Changing a minibinder against a nucleoside diphosphate kinase regulator

The target was the nucleoside diphosphate kinase regulator from Gilvimarinus, possibly a single domain of it: MAVKKPKIVVSQDVYETLCRMIDARDGDPAAELLLDELERAKRVKPGKLPRDVVTVNSKVTFVVQSTSKSYTYQLVYPQHVSGNAQALSVFSPAGSALLGLSPGQSIDWPVKSGQSSVIEVTTVEPPEKG

The starting binder was an 85-residue helical design: SLYERAEAYANLAKNDFEIAVEPKYMVEFAAEQAINLLDEGMVLAKLDEGSESEEERKERERIEKRLEELKEKVKKTLEEWKRNN

Co-folded model of the target and the binder:
Amino acid sequence: MAVKKPKIVVSQDVYETLCRMIDARDGDPAAELLLDELERAKRVKPGKLPRDVVTVNSKVTFVVQSTSKSYTYQLVYPQHVSGNAQALSVFSPAGSALLGLSPGQSIDWPVKSGQSSVIEVTTVEPPEKG
Amino acid sequence: SLYERAEAYANLAKNDFEIAVEPKYMVEFAAEQAINLLDEGMVLAKLDEGSESEEERKERERIEKRLEELKEKVKKTLEEWKRNN
């Protein structure tokens, strides 16, 4: 049984940037999956996005429940990454699943029937403003 | 630099795929994405084919080798996953 991802909140600027990148990735299944999430997301002005909501350039710590392993990565637009070995693409399955979540929120990864993995966000550090 | 960008793609591919494999979350899709990132990194690494210093050549060869090794690891892991799933 597939469990729906919670309705996420994204800022308008990230929404627009991702949509442009998705348009440029015509025929890319990763882009199509992310587009489905964005179309059902609540969009807010950039100043209205809560600071503990995962967005692009957030540093996210999360646990994969099936393995109990914890990870800390910065979620990035892949074309903007440089120099950070601890980055995760927003177009990856894990990166797209994390977008829009807050600490304490979990999502079931849609795997084969009878198999599931739960990702739980533990901390979110917002993008550095300078 | 092109080599820093190519290494960044290698890091992304490694991270994206490793997180997907253990919980078996969309492994085929994650492998495809990782291979695309690694191919992009290889294109960047090869763009600097003009005159290059000895240090630049060694760095390019190191990055190309890493990209190739990661791509083979992703393919091998995907094949093993398919046999077991």

The binder's first helix lay along the target's Val81, Ala87, Leu88 and Ser89 and continued toward its Tyr71, Tyr73 and Trp109. The following loop and second helix covered the target's Pro93, Pro29 and Leu33. All structures and binding effects here were computed, and none was measured. Each mutant was built on, and compared with, the best design so far, called the incumbent.

The first mutant combined p.Leu12His and p.Asn15Phe in the first helix. Leu12 had nestled among the target's Pro78, Val81, Ala87, Leu88 and Ser89, while Asn15 hydrogen-bonded to the target backbone at Ala85 and Ala87. The pair was predicted to bind far worse, and no reliable docked arrangement emerged. Histidine brought polarity to a greasy patch and phenylalanine could not replace those hydrogen bonds, so either might have been responsible.

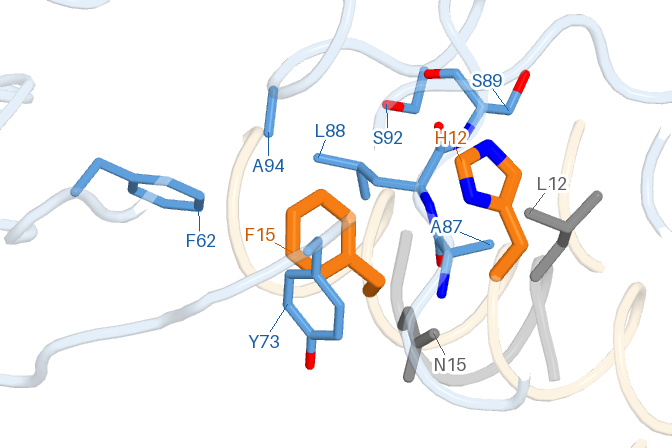
Changes p.Leu12His and p.Asn15Phe overlaid on the earlier pose near the target's Tyr73, Ala87 and Leu88, with old side chains gray, new ones orange and target residues blue. Each close-up shows one of several predicted models, with close polar atoms joined by dashes; some don't hold up in repeat predictions, and the text doesn't count them.

Next came p.Tyr9Phe with p.Ile19Leu, in the same helix. Tyr9 had only grazed the target's Pro78 and Gln79, whereas Ile19 sat against its Tyr71, Tyr73, Leu88, Ala94 and Trp109. This mutant came out behind in the prediction, with its placement uncertain. Leucine's different branching may have fitted that aromatic surface poorly, though the lost tyrosine hydroxyl could also have mattered.

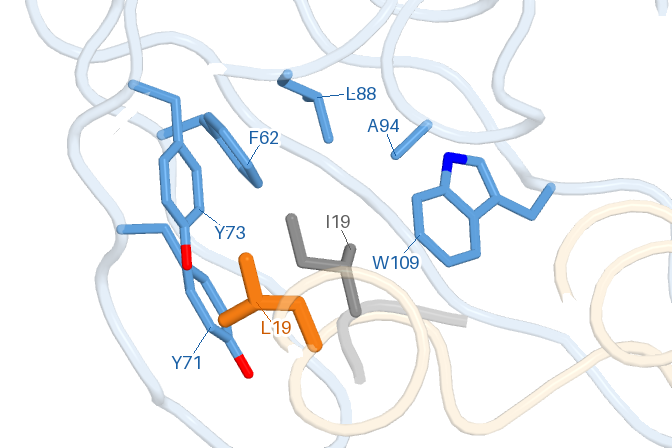
Change p.Ile19Leu overlaid on the earlier pose among the target's Tyr71, Tyr73, Leu88 and Trp109.

Another pair was p.Tyr25Leu, in the loop, and p.Phe29Ile, in the second helix. Tyr25 had rested on the target's Pro93, Trp109 and Pro110, and Phe29 on its Pro29, Ala30, Leu33 and Pro93. The mutant was predicted to bind far better and became the incumbent. Leu25 met the target's Pro93, Ala94 and Trp109, Ile29 kept only Pro29, and the binder's Gln33 gained a hydrogen bond to the backbone of the target's Phe91. Smaller side chains perhaps let this region settle, although neither change could be credited alone.

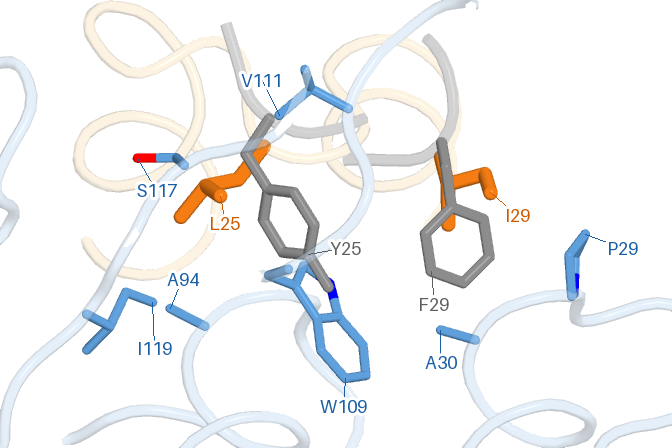
Changes p.Tyr25Leu and p.Phe29Ile with the target's Pro29, Ala30, Ala94 and Trp109.

Early in the first helix, p.Ala8Leu enlarged a residue that touched the target's Val81 and Ser82. Predicted binding was much worse, and the model found no convincing pose. The helix probably ran too close to this target loop to admit leucine.

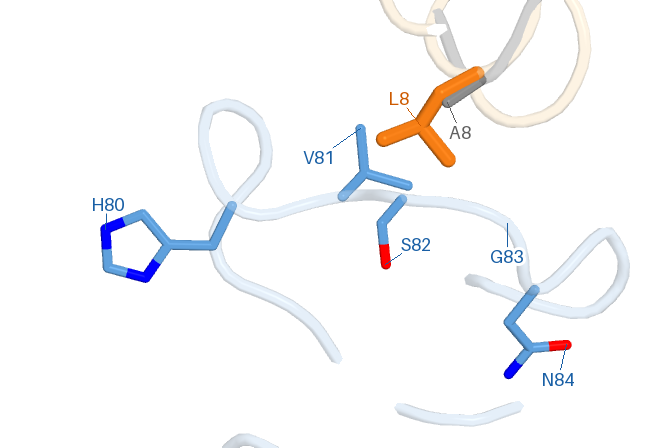
Change p.Ala8Leu overlaid on the earlier pose beside the target's Val81 and Ser82.

The change p.Asp16Asn neutralized a first-helix residue that lay against the target's Ser89 and Ser92 and hydrogen-bonded to the Ser89 backbone. It came out far behind in the prediction. Asn16 kept that bond, added one to Ser92 and touched the target's Leu88, so the contacts did not explain the loss. A charged carboxylate may simply have been the stronger hydrogen-bond acceptor.

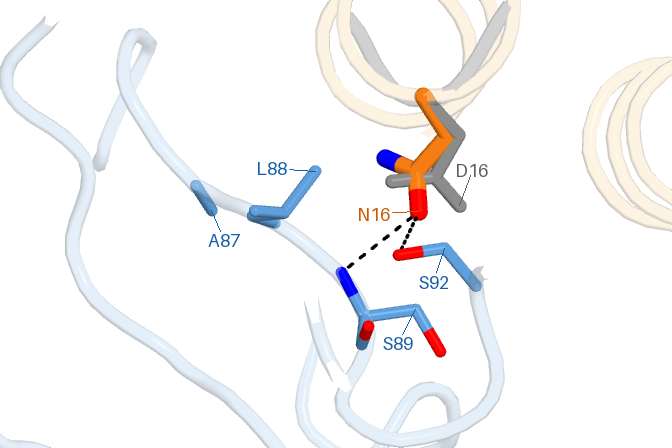
Change p.Asp16Asn next to the target's Leu88, Ser89 and Ser92.

Near the end of that helix, p.Glu22Asp shortened a side chain that leaned on the target's Thr67 and Lys69 and formed a salt bridge with the lysine. The mutant was predicted to bind far worse. Asp22 retained the bridge and hydrogen-bonded to the target's Tyr71, but no longer packed against Thr67 or Lys69. Charge alone seemed insufficient without glutamate's reach.

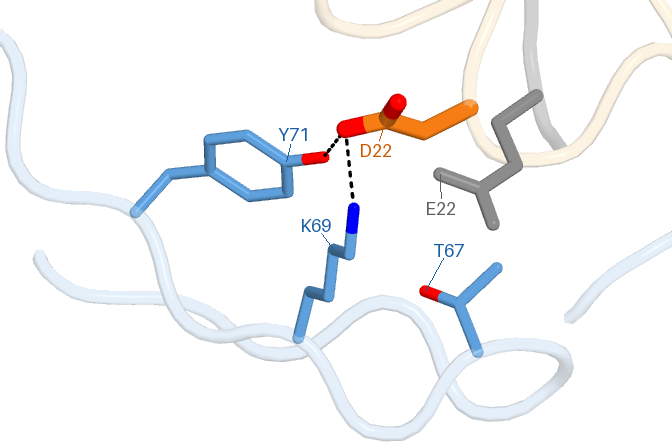
Change p.Glu22Asp with the target's Thr67, Lys69 and Tyr71.

In the third helix, p.Trp81Leu replaced a ring that lay against the target's Lys112. The prediction put this mutant far behind and could not place it reliably. Tryptophan offers a broad face to a lysine chain, which leucine may have failed to match; it might also have braced the binder's own fold.

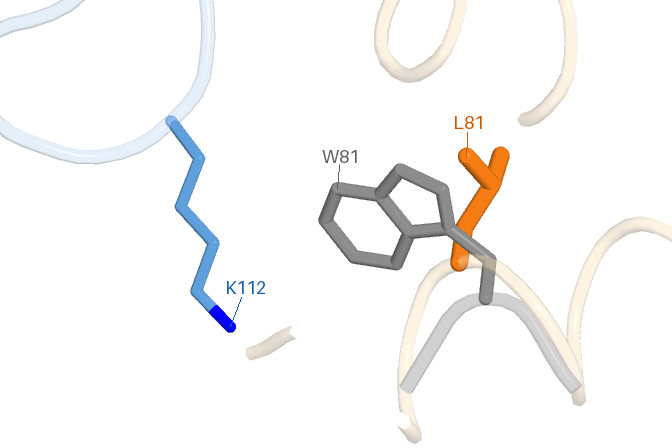
Change p.Trp81Leu overlaid on the earlier pose beside the target's Lys112.

With p.Glu22Leu, a hydrocarbon took the place of the acid that contacted the target's Thr67 and Lys69. Binding was predicted to be much worse, with no trustworthy pose. Leucine could form neither a salt bridge nor a side-chain hydrogen bond, which probably suited this polar edge badly.

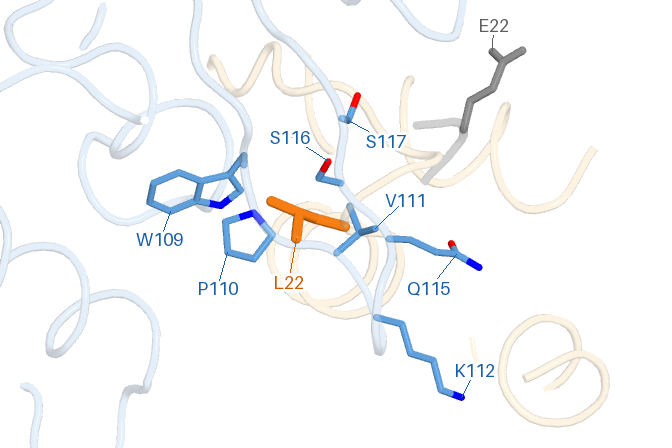
Change p.Glu22Leu overlaid on the earlier pose, with the target's Trp109, Val111 and Lys112.

The change p.Lys73Tyr altered a third-helix residue that had no consistent contact with the target. It came out ahead in the prediction and joined the incumbent. The new tyrosine made no lasting contact either, so the interface offered no explanation; an effect on the binder's own packing was possible.

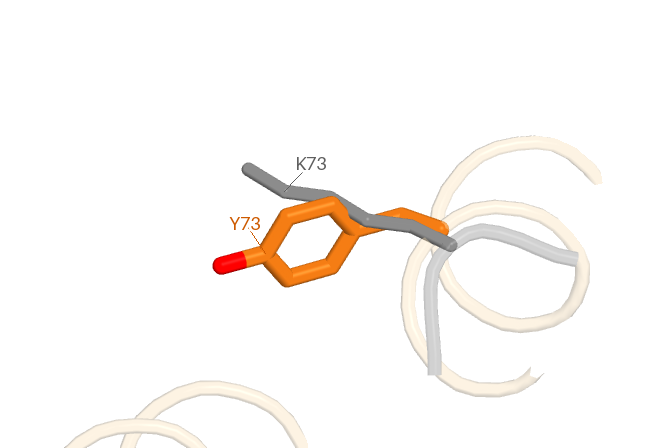
Change p.Lys73Tyr, with no target residue near enough to draw.

Back in the loop, p.Leu25Phe put a ring where leucine touched the target's Pro93, Ala94 and Trp109. The prediction came out about level, and leucine stayed. Phe25 lost Trp109, while the binder's Met26 picked up the target's Leu33, plausibly an even trade.

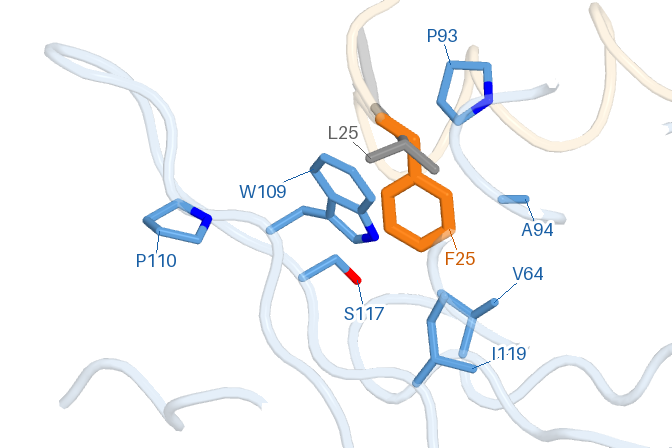
Change p.Leu25Phe near the target's Pro93, Ala94 and Trp109.

Next door, p.Lys24Gly removed a side chain that only brushed the target's Val111. This mutant was predicted to bind far worse. Gly24 still brushed Val111, but the binder shifted, its Ala8 leaving the target's Val81 and Ser82 and its Asn11 leaving Ala85. Glycine's flexibility may have loosened a loop that helped position the first helix.

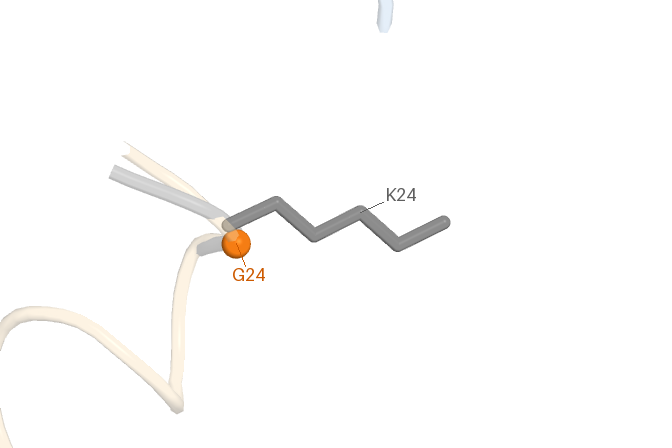
Change p.Lys24Gly with the old binder laid onto the new pose and no target residue near enough to draw.

At the tip of the first helix, p.Pro23Ile replaced a proline that touched the target's Val64. It came out far ahead in the prediction and was carried forward. Ile23 packed against the target's Ala94, Trp109 and Ile119, and its backbone hydrogen-bonded to Trp109 and Ser117. The binder's Glu22 exchanged its salt bridge for a hydrogen bond to the target's Thr67 and packing on Tyr71. Isoleucine likely filled a hydrophobic hollow while restoring the backbone NH that proline lacks.

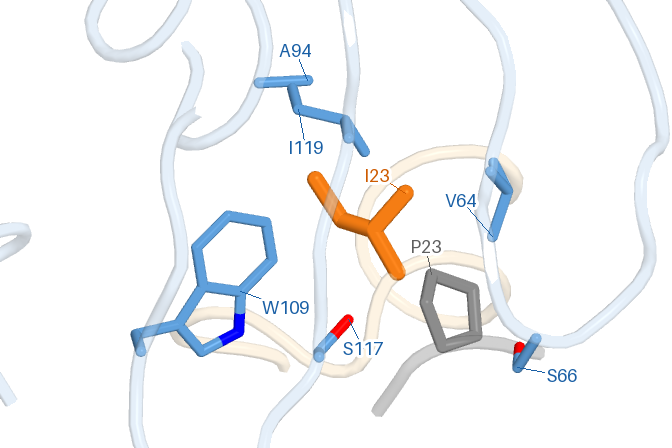
Change p.Pro23Ile among the target's Val64, Ala94, Trp109, Ser117 and Ile119.

The change p.Glu22Lys reversed the charge of a residue now hydrogen-bonded to the target's Thr67 and Tyr71. The predicted binding was much worse. Lys22 merely skimmed the target's Tyr71 and Tyr73, and the binder moved, pulling its Ala8 and Tyr9 off the target's Val81. Lysine could not accept those hydrogen bonds and may have been repelled by the target's Lys69.

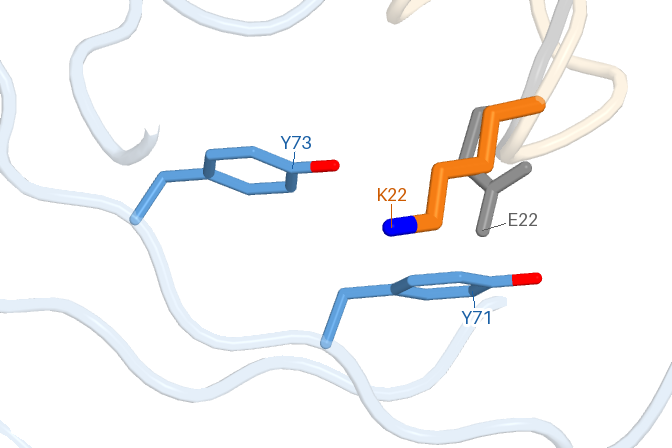
Change p.Glu22Lys near the target's Tyr71 and Tyr73, with the old binder laid onto the new pose.

One mutant joined p.Asp16Asn to p.Met26Phe. Asp16 still engaged the target's Ser89 and Ser92, and Met26, in the loop, covered its Ala30, Leu33 and Pro93. Together they came out behind in the prediction. Asn16 bonded to the target backbone at Ala87 and Ser89, but the binder's Asn15 lost its bond to Ala85. Phe26 kept Pro93 and exchanged the others for the target's Met1. Asparagine's earlier showing made it a suspect, while phenylalanine's own effect remained unknown.

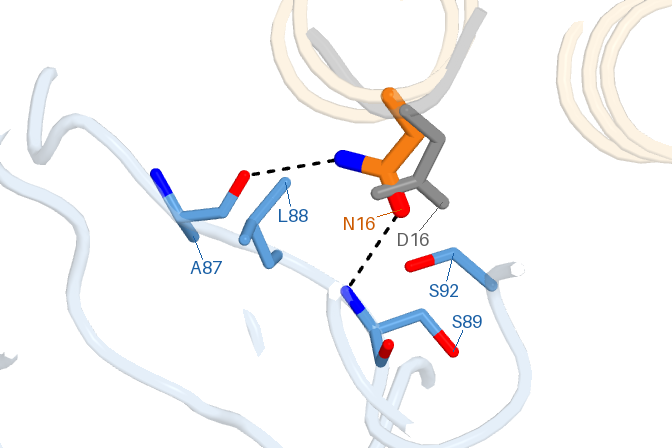
Change p.Asp16Asn alongside the target's Ala87, Leu88, Ser89 and Ser92.

The change p.Ala8Leu returned on the newer incumbent, where alanine still touched the target's Val81 and Ser82. It was predicted to bind far worse. Leu8 landed on the target's Gln79 as the binder shifted, and the binder's Tyr9, Asn11 and Leu12 each lost contacts. Crowding was again the likely cause.

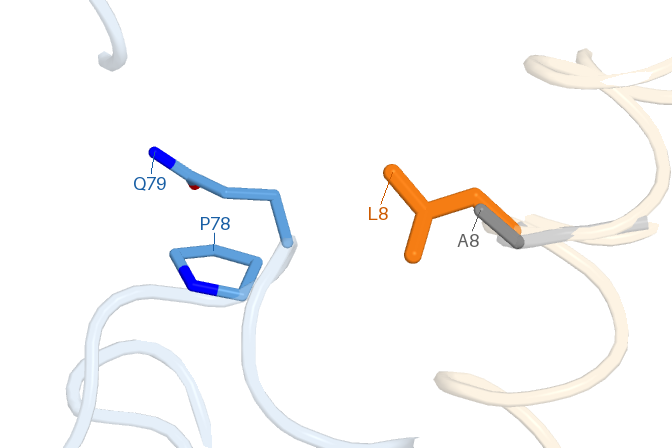
Change p.Ala8Leu near the target's Pro78 and Gln79, with the old binder laid onto the new pose.

A turn along the helix, p.Leu12Tyr replaced the leucine enclosed by the target's Val76, Pro78, Val81, Ala87, Leu88 and Ser89. The mutant finished far behind in the prediction. Tyr12 hydrogen-bonded to the target's Arg25 and Ser89, but packed only against Pro78 and Ser89, and the binder was displaced. Like histidine, this polar ring seemed a poor match for a pocket that suited leucine.

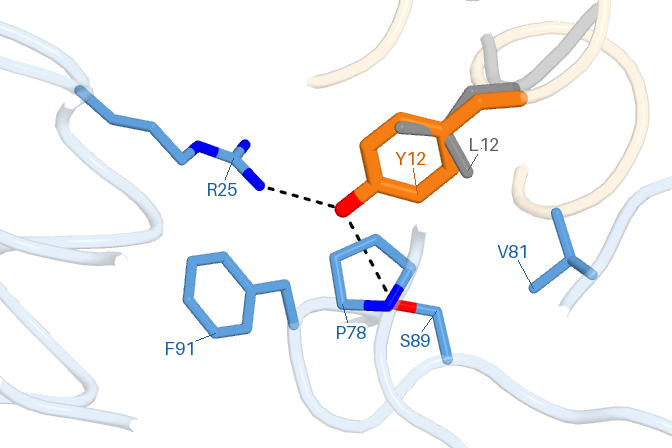
Change p.Leu12Tyr with the target's Arg25, Pro78, Val81 and Ser89, the old binder laid onto the new pose.

At the binder's C-terminus, p.Asn85Glu added a charge to a residue that by then scarcely reached the target's Lys112. It was predicted to bind about as well, and asparagine stayed. Glu85 remained just as peripheral, perhaps because the chain end was too mobile to hold a salt bridge.

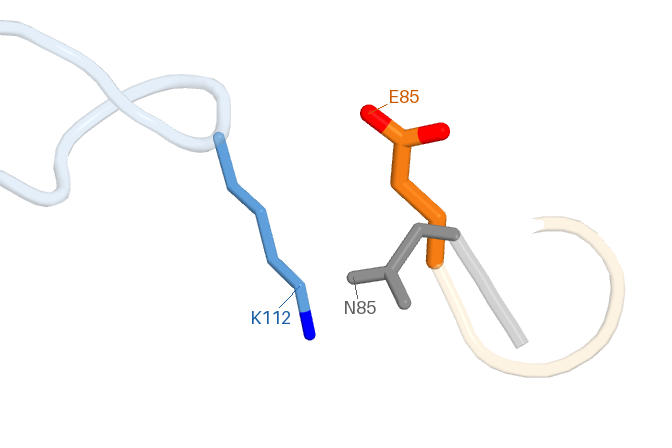
Change p.Asn85Glu near the target's Lys112.

The best design overall carried p.Pro23Ile, p.Tyr25Leu, p.Phe29Ile and p.Lys73Tyr. It had a confidently modelled interface and was predicted to bind far better than the start: SLYERAEAYANLAKNDFEIAVEIKLMVEIAAEQAINLLDEGMVLAKLDEGSESEEERKERERIEKRLEELKEYVKKTLEEWKRNN

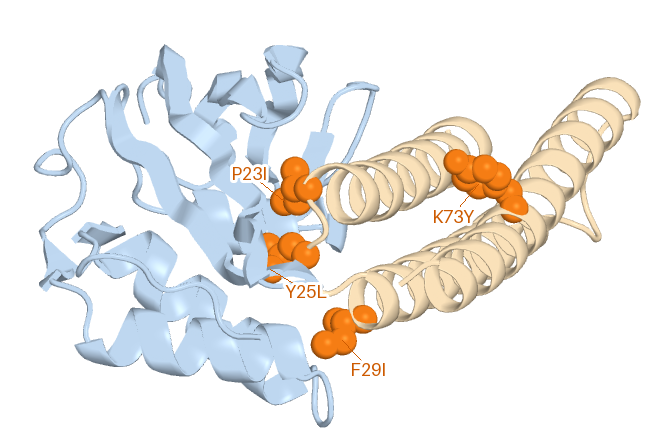
The final complex, with the target pale blue, the binder pale orange and side chains that differ from the start as orange spheres.

Against this target, the predictions favored a close-fitting first helix: small Ala8 beside the target's Val81, Leu12 in the hydrophobic pocket around its Leu88, and Asp16 at its Ser89. Glutamate, with both reach and hydrogen-bond acceptors, suited binder position 22. Asn15 against the target backbone and Ile19 against its tyrosines also carried the interface, though they were only changed in pairs.

Farther along, the predictions favored isoleucine at binder position 23, against the target's Trp109 and Ile119, and Leu25 together with Ile29, with phenylalanine tolerated at 25. They also preferred Trp81 and, for unclear reasons, Tyr73 in the binder's third helix. They argued against bulk at 8, polar rings at 12, asparagine at 16, a shorter, greasy or positive residue at 22, and glycine at 24.